Antibody variants against elongation factor Tu

A loop phenylalanine was the most distinctive residue of this site on elongation factor Tu from Alphaproteobacteria, offering an aromatic ring beside a stretch of hydrophobic and charged strand residues. The binder was an antibody Fv. All structures and binding outcomes here were computed, and none was measured.

Target: MDDATVRVHARIHLLTTEDGGRSTPLAGGSSYRPNHNFFDADNREMAIGFVELPDHPIPPGETFDAEIIFLNLSDLGLEASPGLVWRIQEGPKLVGSGEMLAILS

Starting design: VH: QVQLQQSGPRLVRPSQTLSLTCAISGDSVSAKGVAWSWIRQSPSRGLEWLGRTHFRARWVNDYAVSVKSRITVNPDTSRNQFTLQLNSVTPEDTALYYCARTLYSEHAFDIWGQGTLVTVSS VL: QSALTQPASVSGSPGQSITISCTGTSSQLRFGHSVSWYQQHPDKAPKVLLYEVSKRPSGVSSRFSGSKSGNTASLTISGLQAEDQADYHCSSRATVDSFVFGGGTKLTVL

Structure prediction before any mutation:
């Protein structure tokens, strides 16, 4: 019953600042917990996922790979699968997207 | 074998709503790992993705920016089909309309309906 | 939203190989591992030939192959046959929520 956590290998695309994304780089070197929105743009029911950032700043507009630990996908009725793509938000603001490349656990 | 069968009118007057239906056999409109799209084709624009519906614990709809204010895609689980509604049509909406299945893992449209030519004309 | 760029037409003789290109900006192809190719005969719906740049669905001939370098994906058809005469379209995921197609290429087999 406590195996709701899922670790995935994901590709993350950050929007450029011009496209409405972040104005500053992600700092890097720790975990990043944006809102993970697997539904439509008006959805408020977010997945909880900790993005393990690389050890360098990541500017807006860049694409990077990261492992993400999701805590509550099953509570949302979701099953992780390769090819699944979702919105990455800070509050209501769209800052990027994720794509699941592999399910690690 | 999955098949998509389209139906709907071939002539629509300007300012009216274009409505098309896509019936699914061999799969479920609520199946996991797939999405159900509408795509149109015209000589001037080629193939153009319009929008989709897909089930992820709940129904999620995504629409192309160019039609977002006028389009609705609705699933119907009881009839195992999905529909396109495009409001306020103009002659520039004249096109051959397709429904298609998207496989998430392939990022591709692997099953297509037969196509419906819709003319928007007074 | 601009279409991906394809040549308007390509021709070849039976037995030859031809290549059709599909080019976008880096922004249009940021999901470029998602490139797919479709064959469309006159008055028929498109049929998927390749997905994820180079993978073939079951039942698609190995004469169809794909590659991508930079912002250009390519479809190669080897051993051309008369039945290969058709329109060819590329597609890619454009955003998290949307897709884009190329303008299409008419292949004539002489």
């Amino acid at each position: 019953m406590d195996d709701a956590t899922v670790r995935v290998h994901a590709r993350i695309h950050l929007l450029t600042t011009e496209d409405g994304g972040r104005s500053t780089p992600l700092a890097g070197g720790s975990s990043y917990r944006p809102n993970h929105n697997f539904f439509d743009a008006d959805n408020r029911e977010m997945a909880i996922g900790f993005v393990e950032l690389p050890d360098h700043p990541i500017p807006p507009g860049e694409t990077f790979d990261a492992e993400i630990i999701f805590l509550n996908l099953s509570d949302l009725g979701l099953e992780a699968s390769p090819g699944l793509v979702w919105r990455i938000q800070e509050g209501p603001k769209l800052v990027g997207s994720g794509e699941m490349l592999a399910i690690l656990s | 074998q999955v098949q998509l069968q389209q139906s709907g009118p071939r002539l629509v007057r300007p300012s009216q709503t274009l409505s098309l239906t896509c019936a699914i056999s061999g799969d479920s409109v609520s199946a996991k790992g797939v999405a159900w799209s509408w795509i149109r084709q015209s000589p001037s624009r080629g193939l153009e993705w319009l929008g989709r519906t897909h089930f992820r614990a709940r129904w999620v709809n995504d629409y192309a920016v160019s039609v977002k204010s006028r389009i609705t895609v609705n699933p119907d689980t009881s009839r195992n089909q999905f529909t396109l509604q495009l409001n306020s049509v103009t002659p520039e909406d004249t096109a051959l309309y397709y429904c298609a299945r998207t496989l998430y893992s392939e990022h591709a449209f692997d099953i297509w309906g037969q196509g419906t030519l819709v003319t928007v004309s007074s | 939203q601009s279409a991906l760029t394809q040549p308007a037409s390509v021709s070849g003789s039976p037995g030859q190989s031809i290549t059709i290109s599909c080019t976008g900006t880096s922004s249009q192809l940021r999901f470029g591992h998602s490139v797919s190719w479709y064959q469309q005969h006159p008055d028929k719906a498109p049929k998927v030939l390749l997905y994820e740049v180079s993978k073939r669905p079951s039942g698609v001939s190995s004469r169809f192959s794909g590659s991508k370098s930079g912002n250009t994906a390519s479809l190669t058809i080897s051993g051309l046959q008369a039945e290969d005469q058709a329109d060819y379209h590329c597609s890619s995921r454009a955003t998290v929520d949307s897709f884009v197609f190329g303008g299409g290429t008419k292949l004539t087999v002489l």

HC and LC mark the binder's heavy and light chains, and residues without either label belong to the target. Numbering runs sequentially along each chain, with no antibody scheme applied.

At the start, CDR-H2 gathered around that phenylalanine, Phe39. CDR-H3 reached Leu84 and Glu99, CDR-L3 lay along the strand from Val85 to Arg87, and CDR-L1 met Arg11 and His13.

1. Owing to HC alanine 57 to leucine and LC arginine 93 to methionine, the predicted complex weakened greatly. HC Ala57 had rested against Phe39 and Gly77, and LC Arg93 against Val85. The variant could not be placed reliably, so its contacts were unknown. Leucine may have been too bulky beside the Gly77 loop, though either substitution could have been responsible. The starting design was kept.

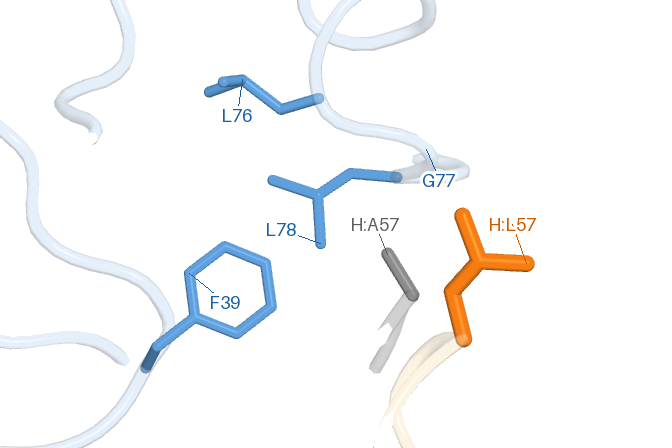
HC alanine 57 to leucine, with the old side chain gray, the new one orange, and target Phe39, Leu76, Gly77 and Leu78 blue. Dashes in these pictures mark polar contacts in a single prediction; the text counts only contacts that most of the models share.

2. The model suggested that HC arginine 56 to isoleucine and HC valine 60 to leucine left affinity higher than before. HC Arg56 had hydrogen-bonded to the Phe38 and Val85 backbones and leaned on Phe39 and Leu84, whereas isoleucine only grazed Phe39, Leu78 and Leu84. Light-chain packing on His13 and Ser97 also lapsed. HC Leu60 stayed against Phe39, where its longer reach perhaps fitted better, but the contacts did not really explain the gain. Both substitutions were carried forward.

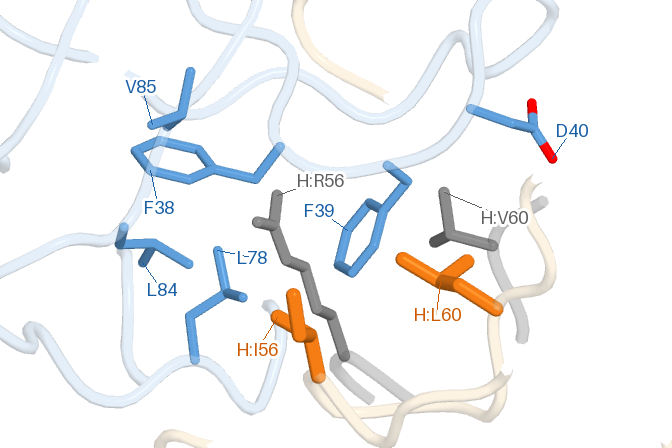
HC arginine 56 to isoleucine and HC valine 60 to leucine, with target Phe38, Phe39, Leu84 and Val85.

3. Per the model, binding after HC arginine 58 to lysine and HC tyrosine 104 to phenylalanine fell far below that of the best design so far. Lysine kept the contact with Phe39 but lost arginine's salt bridge to Glu45. HC Tyr104 had covered Gly83 and Leu84, while phenylalanine merely brushed Gly83. Two conservative substitutions thus each gave up an interaction, and neither was kept.

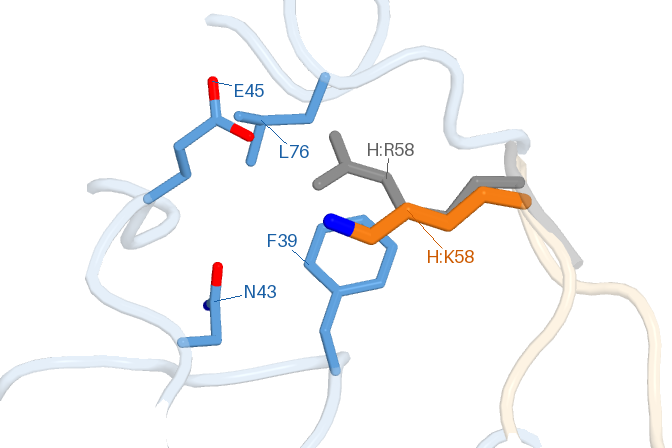
HC arginine 58 to lysine, with target Phe39, Asn43 and Glu45.

4. With HC alanine 57 to serine and LC histidine 33 to asparagine, the binder's predicted hold tightened. Serine, still small but polar, stayed against Gly77 and traded the Phe39 contact for a hydrogen bond to the Leu76 backbone. LC Asn33 lost histidine's hydrogen bond to Glu99 and most of its contact with Arg11. Elsewhere, HC Ile56 settled against Leu78, while His13 gained a backbone hydrogen bond from LC Arg30 and packing from LC Phe31. Either substitution could have driven the gain, and both were retained.

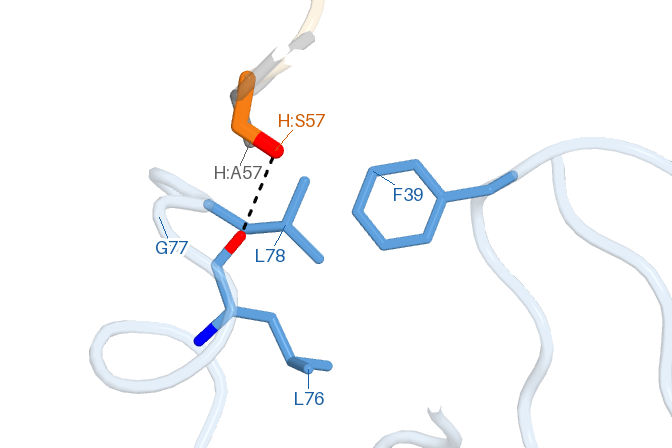
HC alanine 57 to serine, with target Phe39, Leu76 and Gly77.

5. My guess from the modelling was that LC serine 27 to histidine and LC arginine 93 to serine weakened binding severely. LC Ser27 had hardly reached Asp19, while LC Arg93 had lain against Val85. No dependable pose emerged. Serine lacks the long aliphatic stem that lets arginine pack against a valine, which may have mattered. The pair was dropped.

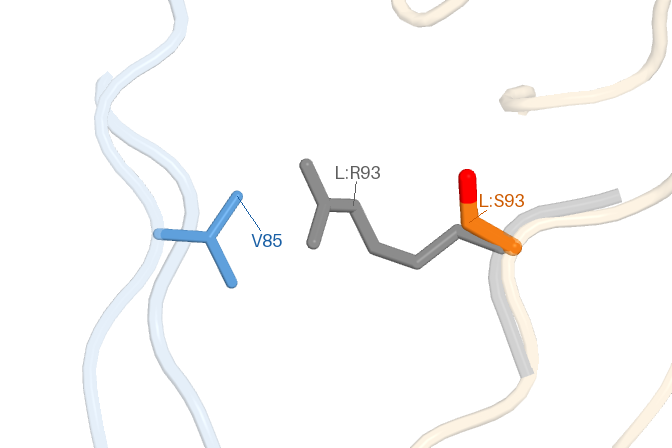
LC arginine 93 to serine beside target Val85, with the variant laid onto the earlier design's pose.

6. HC serine 57 to glutamine with HC histidine 107 to tyrosine was predicted to be strongly unfavorable. The original residues had hydrogen-bonded to the Leu76 backbone and to Glu99, respectively. Both replacements can form hydrogen bonds, but both are larger and may not have fitted. The variant's placement was too uncertain to confirm this, and variant 4 remained the best design so far.

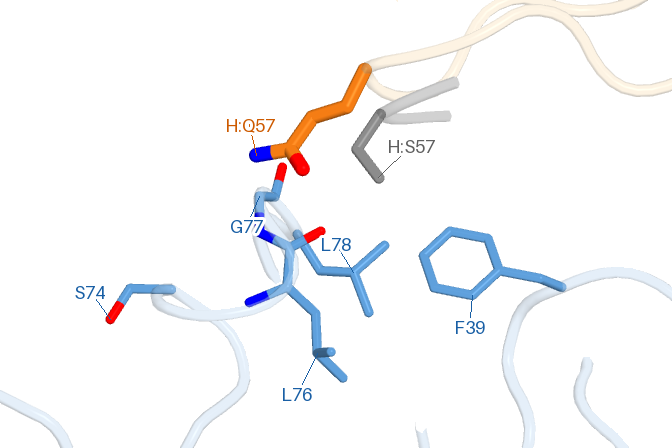
HC serine 57 to glutamine near target Leu76 and Gly77, superimposed on the earlier design's pose.

7. Owing to HC tyrosine 104 to aspartate and LC valine 96 to isoleucine, the modelled complex became much weaker. Aspartate, short and charged, scarcely met Gly83 and lost the ring's packing on Leu84. Isoleucine kept Val85 and Trp86 and added Arg87, but LC Phe31 and LC Arg93 both came off Val85. Poorer coverage of this hydrophobic strand was a plausible cause. Neither substitution was kept.

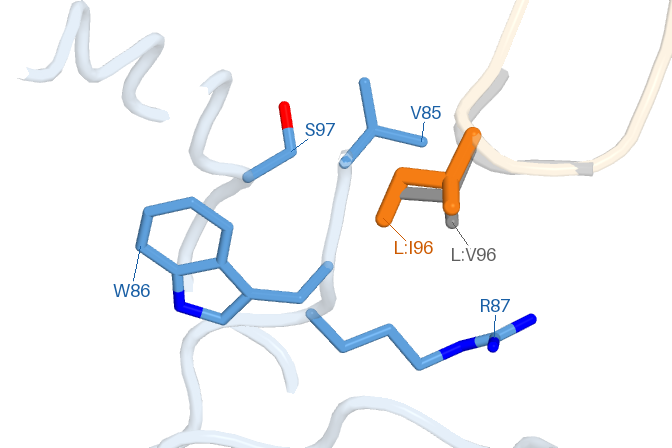
LC valine 96 to isoleucine, with target Val85, Trp86 and Arg87.

8. The model suggested that LC arginine 30 to proline and LC valine 96 to isoleucine left affinity lower than before. LC Arg30 had made a salt bridge to Asp19 and a backbone hydrogen bond to His13. Proline, uncharged and conformationally restricted, made neither, and LC Phe31 also left His13. Isoleucine kept Val85 but exchanged Trp86 for Arg87 and Ser97. The CDR-L1 losses seemed the likelier cause, though they were not isolated. The pair was set aside.

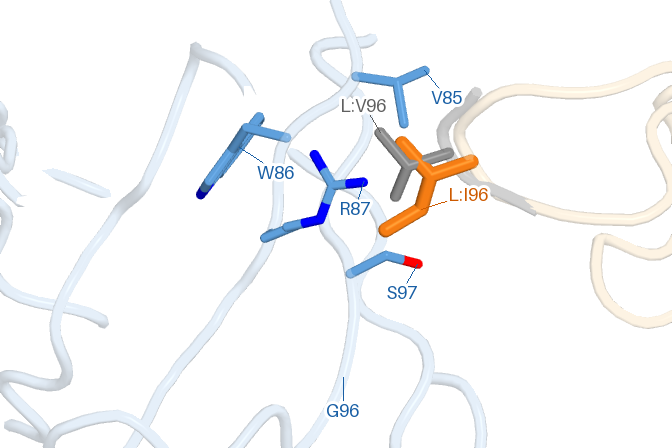
LC valine 96 to isoleucine, with target Val85, Trp86, Arg87 and Ser97.

9. Per the model, binding after HC serine 57 to glutamine and HC arginine 58 to lysine moved sharply downward from the best design so far. These neighbours had tied CDR-H2 to Leu76, Gly77, Phe39 and Glu45, and their replacements yielded no trustworthy arrangement. Each substitution had already fared badly with another partner, which cast suspicion on both without separating them. Variant 4 stood.

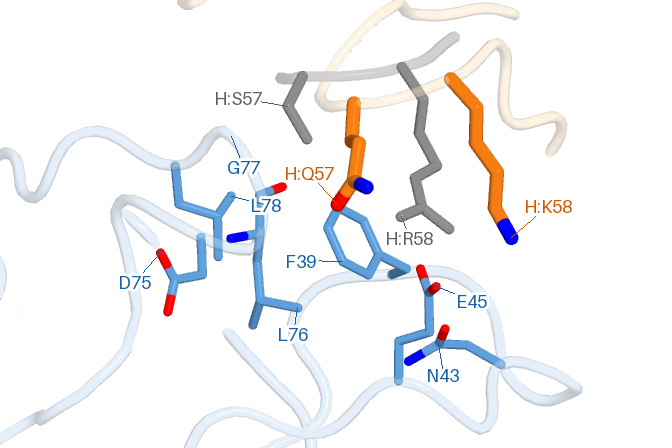
HC serine 57 to glutamine and HC arginine 58 to lysine, with target Phe39, Glu45, Leu76 and Gly77.

10. With HC glycine 33 to phenylalanine and HC isoleucine 56 to arginine, the computed hold on the target tightened. Glycine had made no steady contact, whereas the new ring lay against Glu79 and Ser81, and adjacent HC Lys32 regained a salt bridge to Glu79. Arginine kept isoleucine's Leu78 contact, added Phe39 and Leu84, and hydrogen-bonded to the Phe38 backbone. Its nonpolar stem and polar tip appeared to suit this mixed surface, although the credit could not be divided. Both were carried forward.

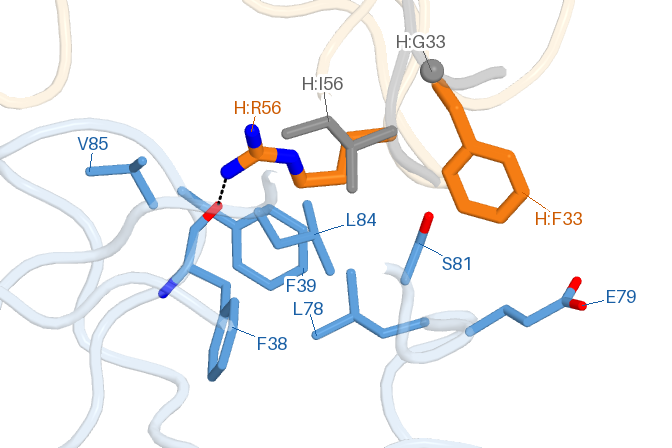
HC isoleucine 56 to arginine and HC glycine 33 to phenylalanine, with target Phe38, Phe39, Glu79 and Ser81.

11. My guess from the predictions was that HC phenylalanine 33 to lysine and HC leucine 60 to isoleucine greatly weakened binding. Lysine touched Ser81 but lost the ring's contact with Glu79, and the HC Lys32 salt bridge disappeared too. An extra positive charge near a glutamate therefore did not guarantee an ion pair. Isoleucine kept Phe39 and added Asp40, a less natural partner for a hydrocarbon. Both were discarded.

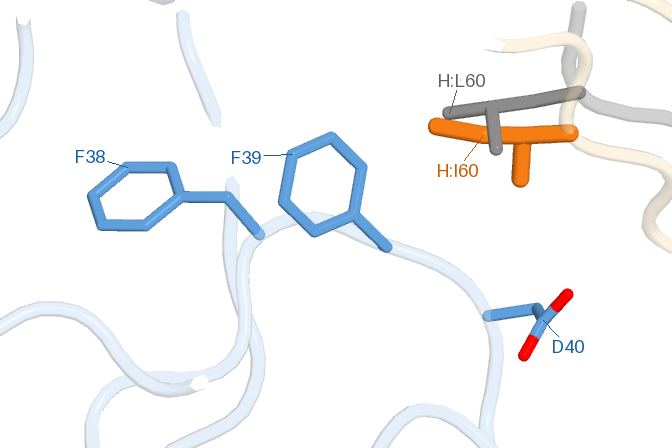
HC leucine 60 to isoleucine, with target Phe38, Phe39 and Asp40.

12. LC valine 96 to proline with LC aspartate 97 to glutamine was computed to be highly unfavorable. Proline preserved valine's contacts, but neutral glutamine gave up the Arg87 salt bridge for Phe39 packing and a hydrogen bond to the Val85 backbone. The binder shifted, separating HC Phe33 from Glu79 and HC Arg56 from Phe38 and Leu78. New polar links to Leu76, Asp42 and Asp19 apparently did not compensate. Variant 10 remained the best design so far.

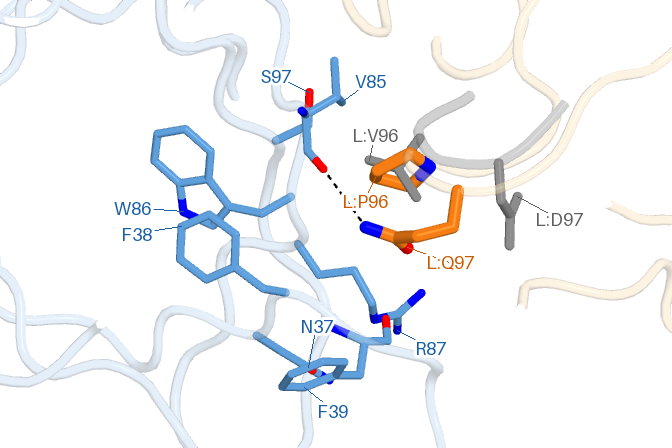
LC valine 96 to proline and LC aspartate 97 to glutamine, with target Phe39, Val85, Trp86 and Arg87.

13. Owing to HC serine 57 to tyrosine and HC histidine 107 to leucine, the complex was expected to weaken greatly. The model found no convincing placement. Tyrosine may have crowded the Leu76 and Gly77 backbone where serine had fitted, and leucine's side chain could not have reproduced histidine's hydrogen bond to Glu99. Neither was adopted.

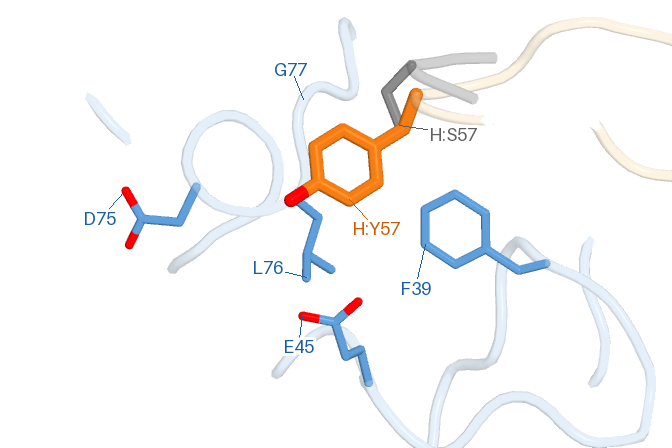
HC serine 57 to tyrosine, with target Phe39, Leu76 and Gly77.

14. The model suggested that HC arginine 58 to methionine and LC arginine 30 to lysine left affinity far lower than before. Methionine still rested on Phe39 but had no charge for Glu45. Lysine lost the links to Asp19 and His13 and found no lasting partner, while LC Phe31 slipped off His13. Arginine's reach and broad charged tip may have mattered at both positions, and both arginines stayed.

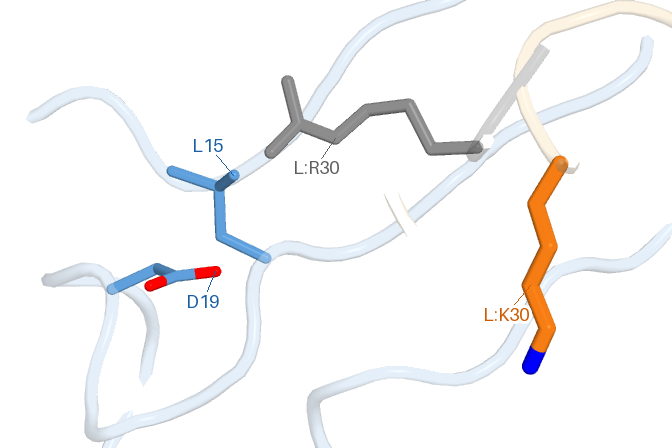
LC arginine 30 to lysine, with target Leu15 and Asp19.

15. Per the model, binding after HC leucine 60 to isoleucine and HC histidine 107 to arginine dropped steeply from the best design so far. Isoleucine again touched Asp40 as well as Phe39. Arginine turned the Glu99 hydrogen bond into a salt bridge but lost histidine's packing on Gly83 and Glu99. LC Arg30 left Asp19 for the Gly61 backbone, and LC Phe31 lost Val85 and Ser97. These disturbances may have outweighed the new ion pair. Neither substitution was kept.

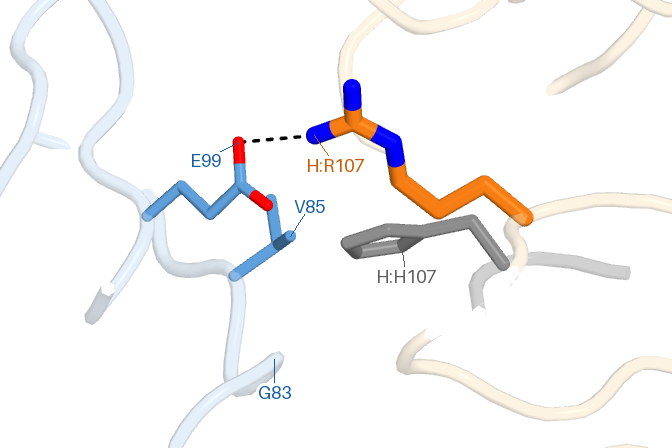
HC histidine 107 to arginine, with target Gly83, Val85 and Glu99.

16. With HC leucine 60 to arginine and LC phenylalanine 31 to glutamine, the predicted hold loosened drastically. Leucine had sat against Phe39, and phenylalanine against His13, Val85 and Ser97. The variant had no reliable pose, but putting polar side chains at two hydrophobic contacts plausibly cost packing in both chains. The pair was rejected.

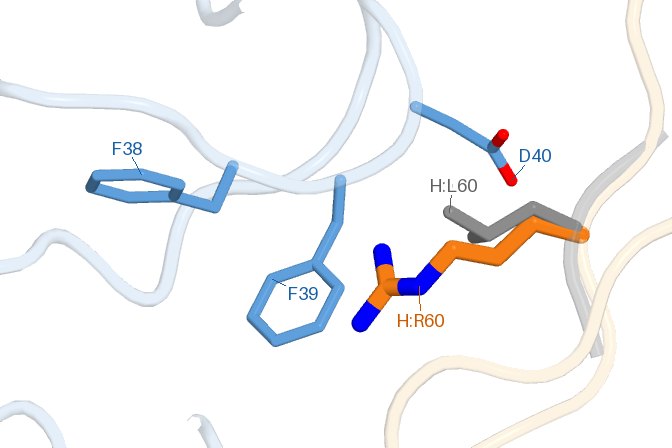
HC leucine 60 to arginine near target Phe38, Phe39 and Asp40, overlaid on the earlier design's pose.

Variant 10 was the best overall, with a confidently modelled interface and predicted binding far better than the start. It differed from the start at HC Phe33, HC Ser57, HC Leu60 and LC Asn33.

Final design: VH: QVQLQQSGPRLVRPSQTLSLTCAISGDSVSAKFVAWSWIRQSPSRGLEWLGRTHFRSRWLNDYAVSVKSRITVNPDTSRNQFTLQLNSVTPEDTALYYCARTLYSEHAFDIWGQGTLVTVSS VL: QSALTQPASVSGSPGQSITISCTGTSSQLRFGNSVSWYQQHPDKAPKVLLYEVSKRPSGVSSRFSGSKSGNTASLTISGLQAEDQADYHCSSRATVDSFVFGGGTKLTVL

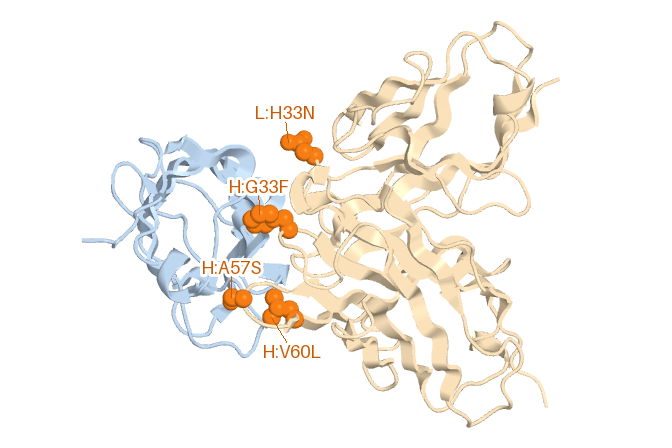
The whole final complex, with the target pale blue, the binder pale orange and the side chains that differ from the start as orange spheres.

Because substitutions came in pairs, preferences at single positions remained inferences. Around Phe39, the predictions favored arginine at HC 58 to bridge to Glu45, leucine at HC 60 against the ring, and a small hydrogen-bonding serine at HC 57 for the Leu76 backbone. Arginine at HC 56 made fuller contact than isoleucine, though each appeared in an improved variant. Near Glu79, they favored an aromatic ring at HC 33 beside HC Lys32.

Along the strands, they favored HC Tyr104 over Gly83 and Leu84, HC His107 at Glu99, and packing around Val85 from LC Phe31, LC Arg93 and LC Val96. Complementary charges completed the interface, with LC Asp97 facing Arg87 and LC Arg30 facing Asp19. The predictions argued against bulk at HC 57, isoleucine at HC 60 or LC 96, lysine in place of a salt-bridging arginine, and polar replacements for the packing rings.